Shaping a minibinder for a bacterial phosphatase

The starting design is a helical minibinder of 87 residues, modelled against a bacterial phosphatase. Its second helix lies across several target loops and supplies most of the contacts, with the first and third helices touching on either side. Every structure here is a prediction, and every statement about binding is drawn from those predictions, with nothing measured.

Target sequence: MSKQLIDKIKKGIVVFDIDGVLAAYEFGEDCHYAAVWEEAFKSETDNPYCQIHPLPKLQQFIQEMNPENVYVCSVASPFEMDAKRGFVTRNYAIRKENILFVEEKSKKIDILKQIKEERGEKQIAIVDDTVKTLDQIFNQGGFLTIHISSFFDF

Starting binder sequence: GSARDALLDYADSANLENPRYAQEFLTYMIFIAEIRKRRNPKYAPLLKEALELLKAVKNSKDPKTNKELAEAIKELAEELAEALAKD

Computed backbone of the complex, before any changes:
């Protein structure tokens, strides 16, 4: 079921979101920006991503993949990018050059199309926590869309 | 806290009879319970319930089961919200 799907996508390219996927944060907590908070993102040791936990299941899955086939696509403001990149590289075996940011969710499809053009006929799956985002990506590009709960096969 | 308010708002507004939105909501409850369990073991049984409901939603094959699961998910959300309020 979910395990079979997860084993299949491991053979292609997988693109992960950060918030609600790689970064297990508490739903409903505002980990996002206020003016005071923008200054907090300048600190390497005291930014909002210093307290956020990775998902061990994803750490294992990514460790078992070829690193050239693992990407991140995340919405981020410029002041968030260093903290988000630091969180990912600190917790996951993902190449810095494969961590890609967009200004808004509607731009994620452009990143997926770029990866497809660069990598040819390889299957591309995107993993996200938001049903609306997955539906938009599927409708716009026909990419394989995976909800993060597929990794919760306990 | 704001996690409590977000839980109750989602439970009131989402179409939890749709398995895709049920899975989304259960994921959010799993994150809350997993994080909170690290400091308070009272969240461990709530996490276990959320994971069991997620498995049931993934295996559901008919609308009657989906409706029963949606009601169970709302009940779990209320239990988790109550636990958060006591912190």
């Amino acid at each position: 079921m979910s395990k079979q799907l997860i084993d299949k996508i491991k053979k292609g390219i997988v693109v992960f979101d950060i918030d609600g996927v790689l970064a297990a944060y508490e739903f409903g907590e505002d980990c996002h920006y206020a003016a005071v908070w923008e200054e907090a993102f300048k600190s390497e040791t005291d930014n909002p991503y210093c307290q956020i936990h990775p998902l061990p299941k994803l750490q294992q899955f990514i460790q078992e993949m070829n690193p050239e086939n693992v990407y991140v696509c995340s919405v981020a403001s410029p002041f968030e990018m260093d903290a988000k990149r630091g969180f990912v590289t600190r917790n996951y075996a993902i190449r810095k050059e494969n961590i890609l940011f967009v200004e808004e969710k509607s731009k994620k499809i452009d990143i997926l199309k770029q990866i497809k053009e660069e990598r040819g006929e390889k299957q591309i799956a995107i993993v996200d926590d938001t049903v609306k985002t997955l539906d938009q990506i599927f409708n716009q590009g026909g990419f394989l869309t995976i909800h993060i709960s597929s990794f919760f096969d306990f | 806290g704001s996690a409590r308010d977000a839980l109750l708002d989602y439970a009131d507004s989402a179409n939890l009879e749709n398995p895709r939105y049920a899975q989304e909501f259960l994921t959010y409850m799993i994150f809350i319970a997993e994080i909170r369990k690290r400091r308070n073991p009272k969240y461990a049984p709530l996490l276990k319930e959320a994971l069991e409901l997620l498995k049931a939603v993934k295996n559901s094959k008919d609308p009657k089961t989906n409706k029963e699961l949606a009601e169970a998910i709302k009940e779990l959300a209320e239990e988790l919200a109550e636990a958060l309020a006591k912190d």

Each design makes its swaps in the current lead, initially the starting binder, and is compared with it.

1. What happens on changing phenylalanine 31 to tyrosine? This second-helix residue packs against the target's Gly20, Ala24, Leu55 and Phe152. The swap brings a predicted gain and becomes the current lead. Tyr31 keeps those contacts and adds a hydrogen bond to the backbone of Gly20. Its hydroxyl probably finds a polar partner in this otherwise greasy site without disturbing the ring's fit.

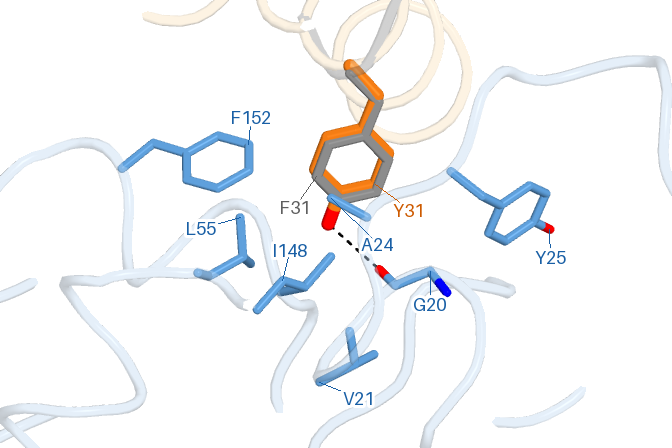
Phenylalanine 31 to tyrosine near target Gly20, Ala24, Leu55 and Phe152, with the old side chain gray, the new one orange and target residues blue. In every panel, a dashed line is a polar contact in that particular model; some don't hold up in repeat predictions, and the text doesn't count them.

2. How does arginine 36 to serine fare? Arg36, on the second helix, forms a salt bridge with the target's Glu26. Predicted affinity decreases, and the arginine stays. Ser36 hydrogen-bonds to Glu26, while the binder's Arg39 takes up a salt bridge to it and Leu51 meets target Phe154. These contacts apparently cannot make up for a long, positive side chain at 36.

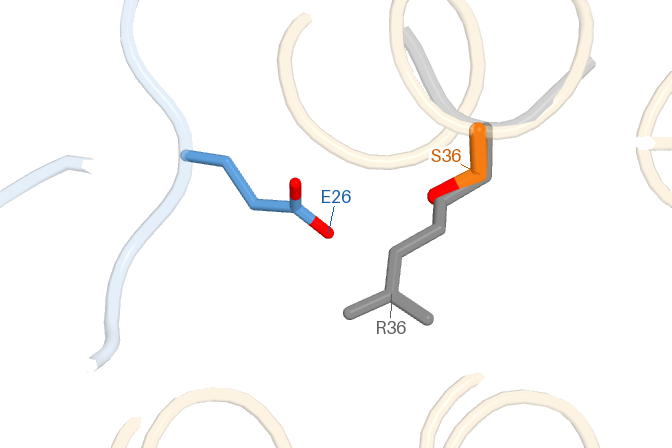
Arginine 36 to serine, with target Glu26.

3. What comes of tyrosine 31 to tryptophan? The tyrosine bonds to the backbone of target Gly20 and packs there and on Ala24, Leu55 and Phe152. This design is inferior by the score and is set aside. Trp31 makes the same contacts, but the binder's Tyr28 loses its hydrogen bond to the side chain of target Asp129. The larger ring may nudge the helix out of position.

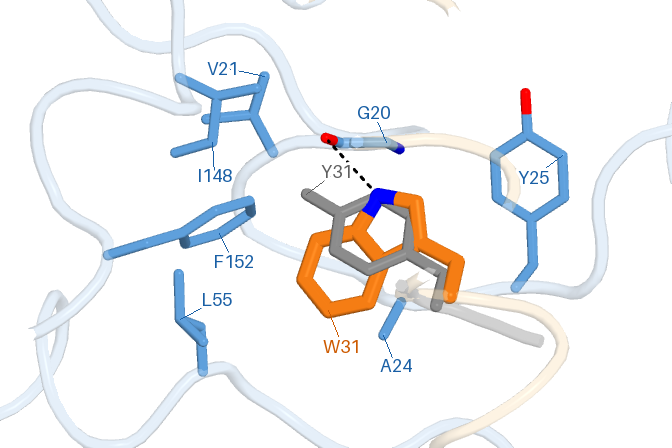
Tyrosine 31 to tryptophan among target Gly20, Ala24, Leu55 and Phe152.

4. What if glutamate 24 to leucine is paired with tyrosine 28 to leucine? On the second helix, Glu24 rests against target Val131 and bonds to its backbone, while Tyr28 packs on target Phe27 and Asp129 and bonds to the latter's side chain and backbone. The result is a large predicted loss, so neither swap is kept. The model cannot place this binder reliably. Leucine side chains cannot form hydrogen bonds, a plausible cause, though the two swaps cannot be judged separately here.

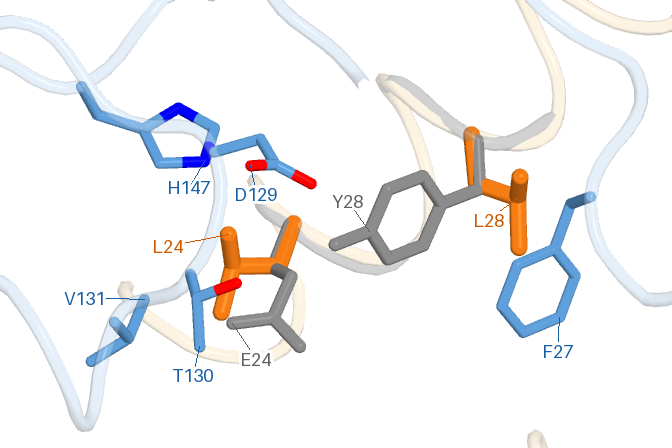
Glutamate 24 and tyrosine 28 to leucine, overlaid on the lead's pose beside target Phe27, Asp129 and Val131.

5. And tyrosine 10 to leucine together with tyrosine 31 to valine? Tyr10, on the first helix, leans on target Phe27, and Tyr31 occupies the site between target Gly20, Ala24, Leu55 and Phe152. The pair is predicted to destabilize the complex severely and is dropped. No dependable binding arrangement emerges. Valine is probably too short for the site at 31, but losing the ring at 10 may also contribute.

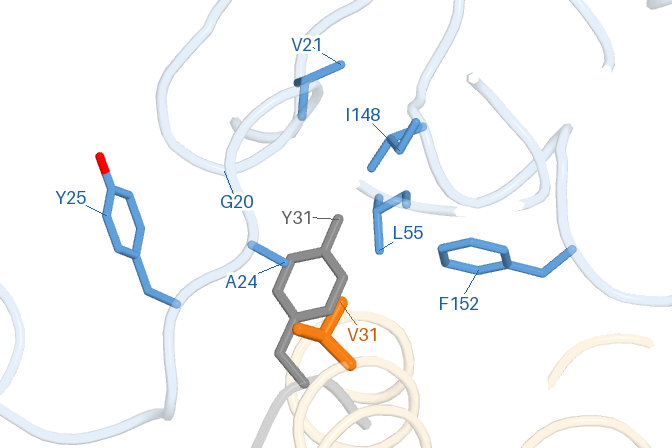
Tyrosine 31 to valine near target Gly20, Ala24, Leu55 and Phe152.

6. What does tyrosine 31 to leucine do alone? It replaces the ring that packs in that same site and bonds to target Gly20. The modelled interaction gets much weaker, and Tyr31 remains. Leu31 still touches Gly20, Leu55 and Phe152, but loses Ala24 and the hydrogen bond. The binder's Tyr28 also lets go of the Asp129 backbone, while its Thr27 reaches target His147 and its Ile35 reaches target Ala24 and His53. Hydrophobicity alone seems insufficient, and the site appears to suit a flat ring of tyrosine's size.

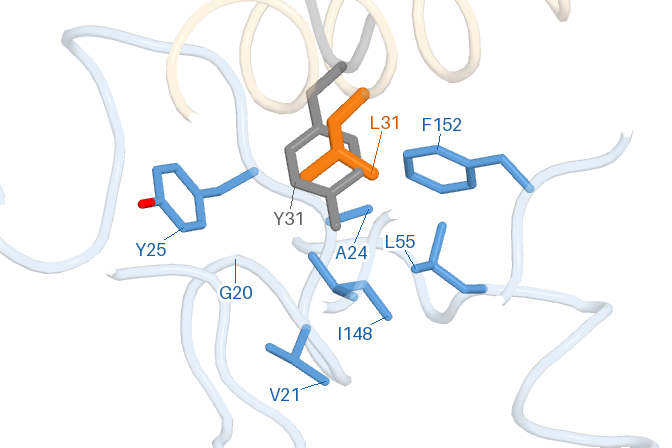
Tyrosine 31 to leucine, with target Gly20, Ala24, Leu55 and Phe152.

7. Where does alanine 6 to tyrosine lead? Ala6 sits on the first helix against target Phe27. Predicted affinity increases, making this design the current lead. Tyr6 only grazes the target's Phe27 and Gly28, and the binder's Arg36 now packs against target Glu26. The ring may cover the loop a little better, but such light contact does not clearly explain the result.

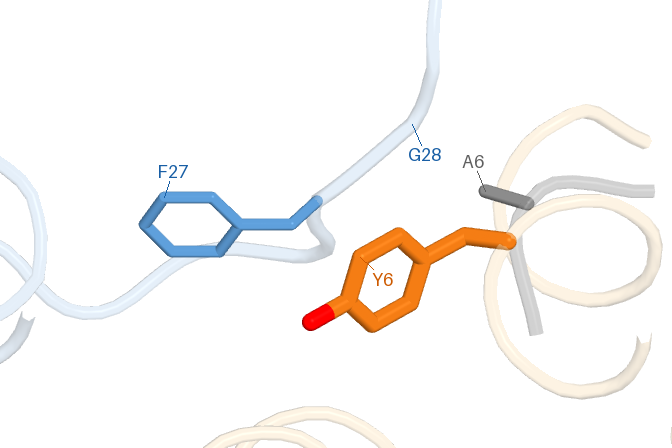
Alanine 6 to tyrosine beside target Phe27 and Gly28.

8. What is the effect of tyrosine 28 to histidine? Tyr28 packs on target Phe27 and Asp129, bonding to the aspartate's side chain and backbone. The two designs are about level by the score, so the lead keeps its tyrosine. His28 retains the Phe27 packing and the bond to the Asp129 side chain, while the binder's Ser2 and Ala3 pick up backbone hydrogen bonds with target Gly28 and Glu29. A smaller polar ring seems adequate, perhaps helped by those additions.

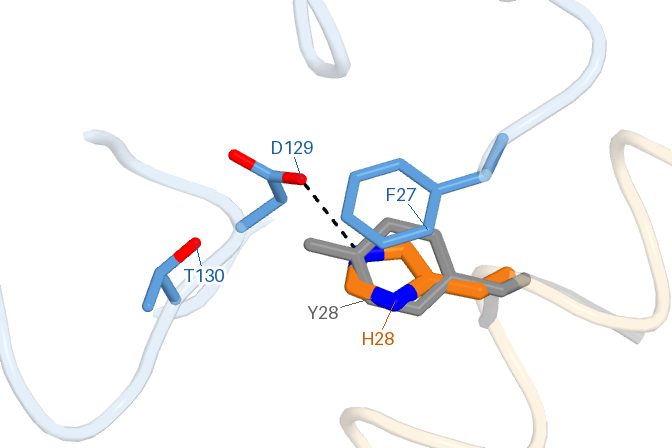
Tyrosine 28 to histidine, with target Phe27 and Asp129.

9. How does the complex respond to glutamate 24 to isoleucine? Glu24 lies against target Val131 and accepts a hydrogen bond from its backbone. Predicted affinity decreases sharply, and the swap is discarded. The binder's position becomes uncertain in the model. Isoleucine might seem a natural neighbour for valine, but it cannot satisfy a backbone NH, which suggests that the polar contact matters more than greasy packing.

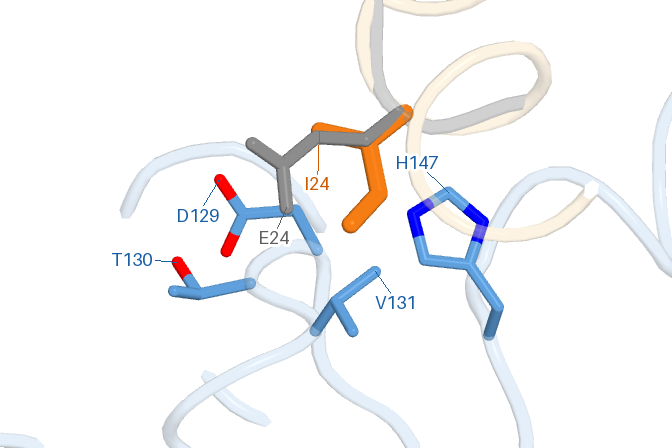
Glutamate 24 to isoleucine, overlaid on the lead's pose near target Thr130, Val131 and His147.

10. What about glutamate 24 to arginine along with isoleucine 32 to methionine? Glu24 holds the backbone of target Val131, and Ile32, further along the helix, packs on target Glu26. This design is far inferior by the score and goes no further. It yields no trustworthy placement. Arginine reverses the charge and offers hydrogen-bond donors where an acceptor seems needed, although the methionine's share is unknown.

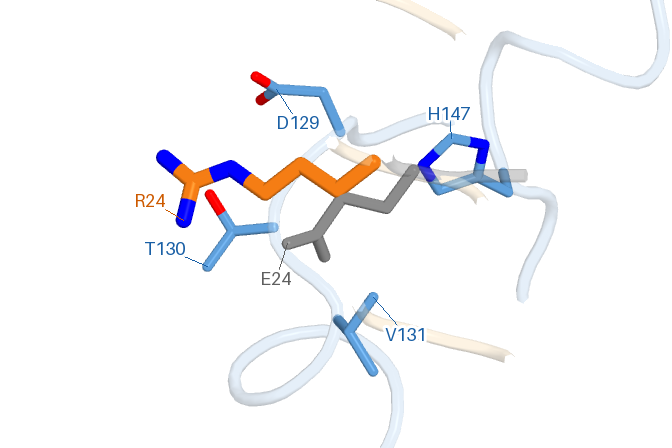
Glutamate 24 to arginine near target Asp129, Val131 and His147.

11. How does glutamate 24 to aspartate compare? The swap shortens the acid that packs on and bonds to target Val131. The outcome is a predicted loss, so Glu24 stays. Asp24 keeps both interactions, packs on target Thr130 and bonds to target His147. Elsewhere, the binder's Tyr6, Tyr21 and Leu54 gain packing, but its Lys58 loses a bond to the backbone of target Ser149. The shorter reach may shift the binder into a less favorable position despite the added contacts.

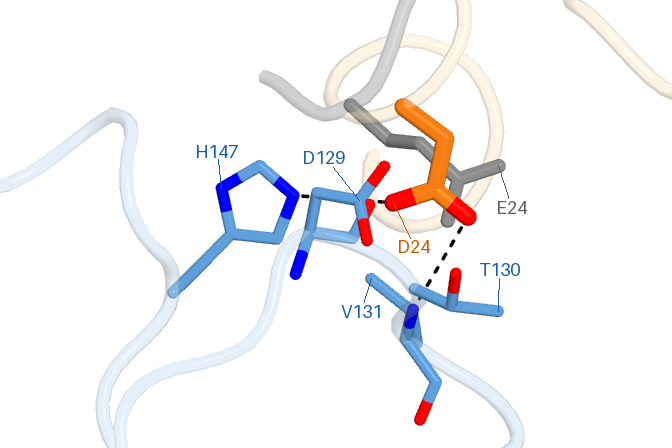
Glutamate 24 to aspartate, with target Thr130, Val131 and His147.

12. What follows from alanine 3 to valine plus glutamine 23 to arginine? Ala3, on the first helix, touches target Glu26, and Gln23, on the second, hydrogen-bonds to target Ser149. Together the swaps are predicted to stabilize the complex, and both enter the current lead. Val3 still packs on Glu26, while Arg23 bonds to Ser150 as well as Ser149. Arginine's reach and valine's extra bulk could each help, so neither can take sole credit.

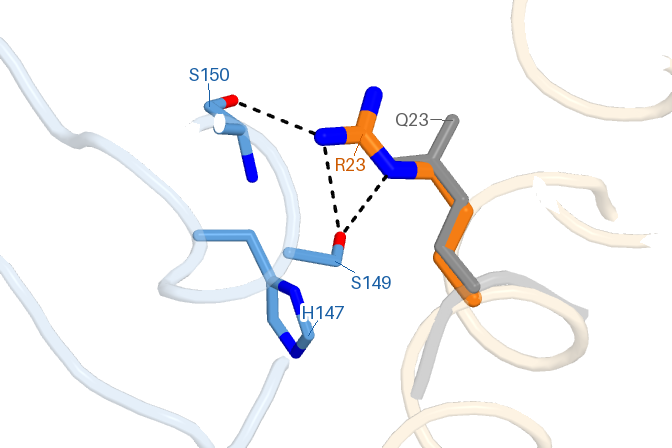
Glutamine 23 to arginine beside target Ser149 and Ser150.

13. What does glutamate 24 to tyrosine bring? Again the outgoing side chain is the one resting on target Val131 and bonding to its backbone. There is a large predicted loss, and the lead is unchanged. The model finds no convincing way to seat the binder. Tyrosine can hydrogen-bond, but its bulky, neutral ring probably cannot present an acceptor where the carboxylate does.

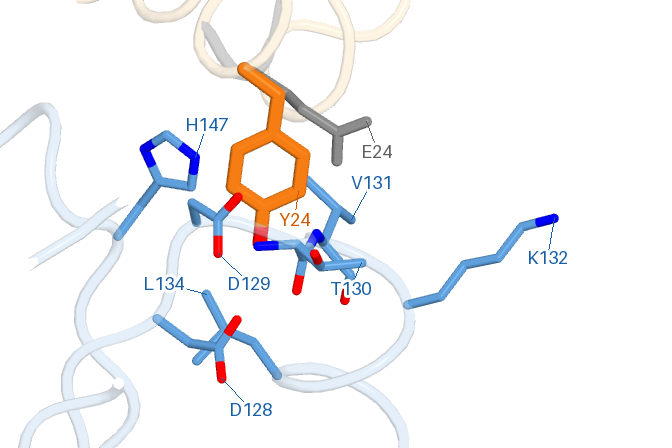
Glutamate 24 to tyrosine, overlaid on the lead's pose near target Asp129, Val131 and His147.

14. How does threonine 27 to asparagine turn out? The binder's Thr27, midway along the second helix, packs on target Phe152. The modelled interaction gets far weaker, so threonine is retained. With no reliable arrangement to inspect, the cause is uncertain. Asparagine lacks threonine's methyl group and may press a polar amide against the aromatic ring.

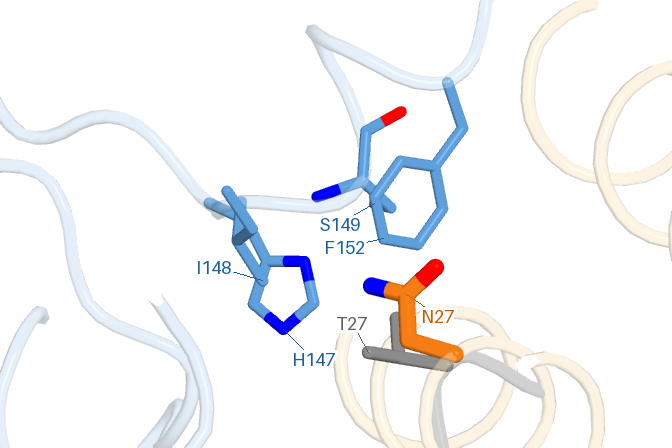
Threonine 27 to asparagine, overlaid on the lead's pose beside target Ser149 and Phe152.

15. What happens with arginine 20 to asparagine? The binder's Arg20, early in the second helix, packs on target Val131 and forms a salt bridge with target Asp135. Predicted affinity is essentially unchanged, and the lead keeps Arg20. Asn20 still touches Val131 but makes no salt bridge. That charge pair seems to add little, perhaps because water competes for it at the interface's edge.

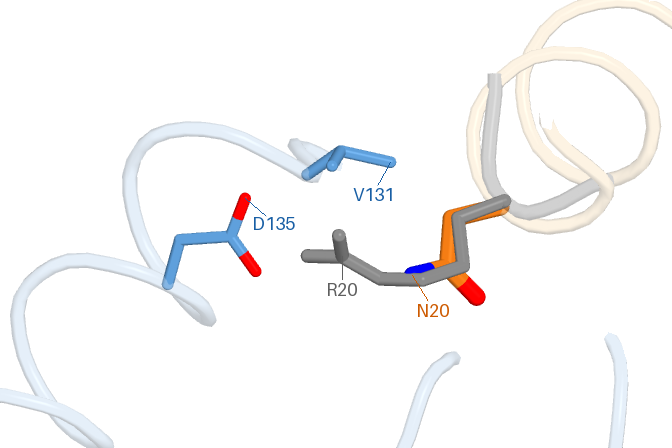
Arginine 20 to asparagine, with target Val131 and Asp135.

16. And arginine 36 to phenylalanine? Arg36 both packs against target Glu26 and pairs with its charge. The swap is predicted to destabilize the complex greatly and is not adopted. Phe36 finds no lasting contact with the target, and the binder's Ile35 slips off target Tyr25. Serine could at least hydrogen-bond here, whereas a nonpolar ring seems to offer the acid very little.

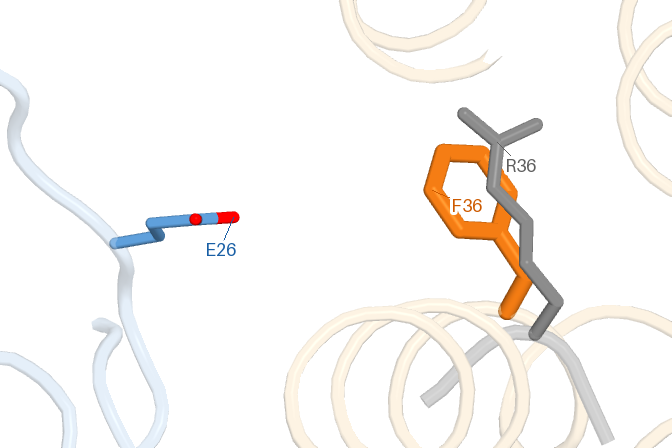
Arginine 36 to phenylalanine near target Glu26.

The best design overall is design 12, which carries alanine 3 to valine, alanine 6 to tyrosine, glutamine 23 to arginine and phenylalanine 31 to tyrosine. It is far superior to the start by the score, and its interface is predicted with confidence.

Final binder sequence: GSVRDYLLDYADSANLENPRYAREFLTYMIYIAEIRKRRNPKYAPLLKEALELLKAVKNSKDPKTNKELAEAIKELAEELAEALAKD

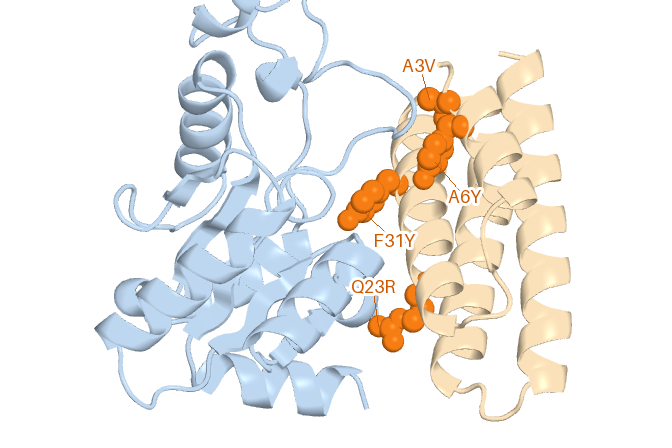
The final complex, with the target pale blue, the binder pale orange and side chains that differ from the start as orange spheres.

The predictions favor a binder anchored through its second helix. Position 31 does best with tyrosine, packed among target Ala24, Leu55 and Phe152 and bonded to the Gly20 backbone. Position 24 calls for an acid facing the backbone of target Val131, preferably glutamate. Threonine suits position 27 against target Phe152, and arginine suits position 36 opposite target Glu26. At 28, a polar ring, tyrosine or histidine, can bridge target Phe27 and Asp129.

Around this core, the models favor tyrosine at 6 and the combination of valine at 3 with arginine at 23, while the salt bridge from position 20 appears dispensable. They argue against leucine or tryptophan at 31, nonpolar or aromatic replacements at 24, asparagine at 27 and removing the positive charge at 36.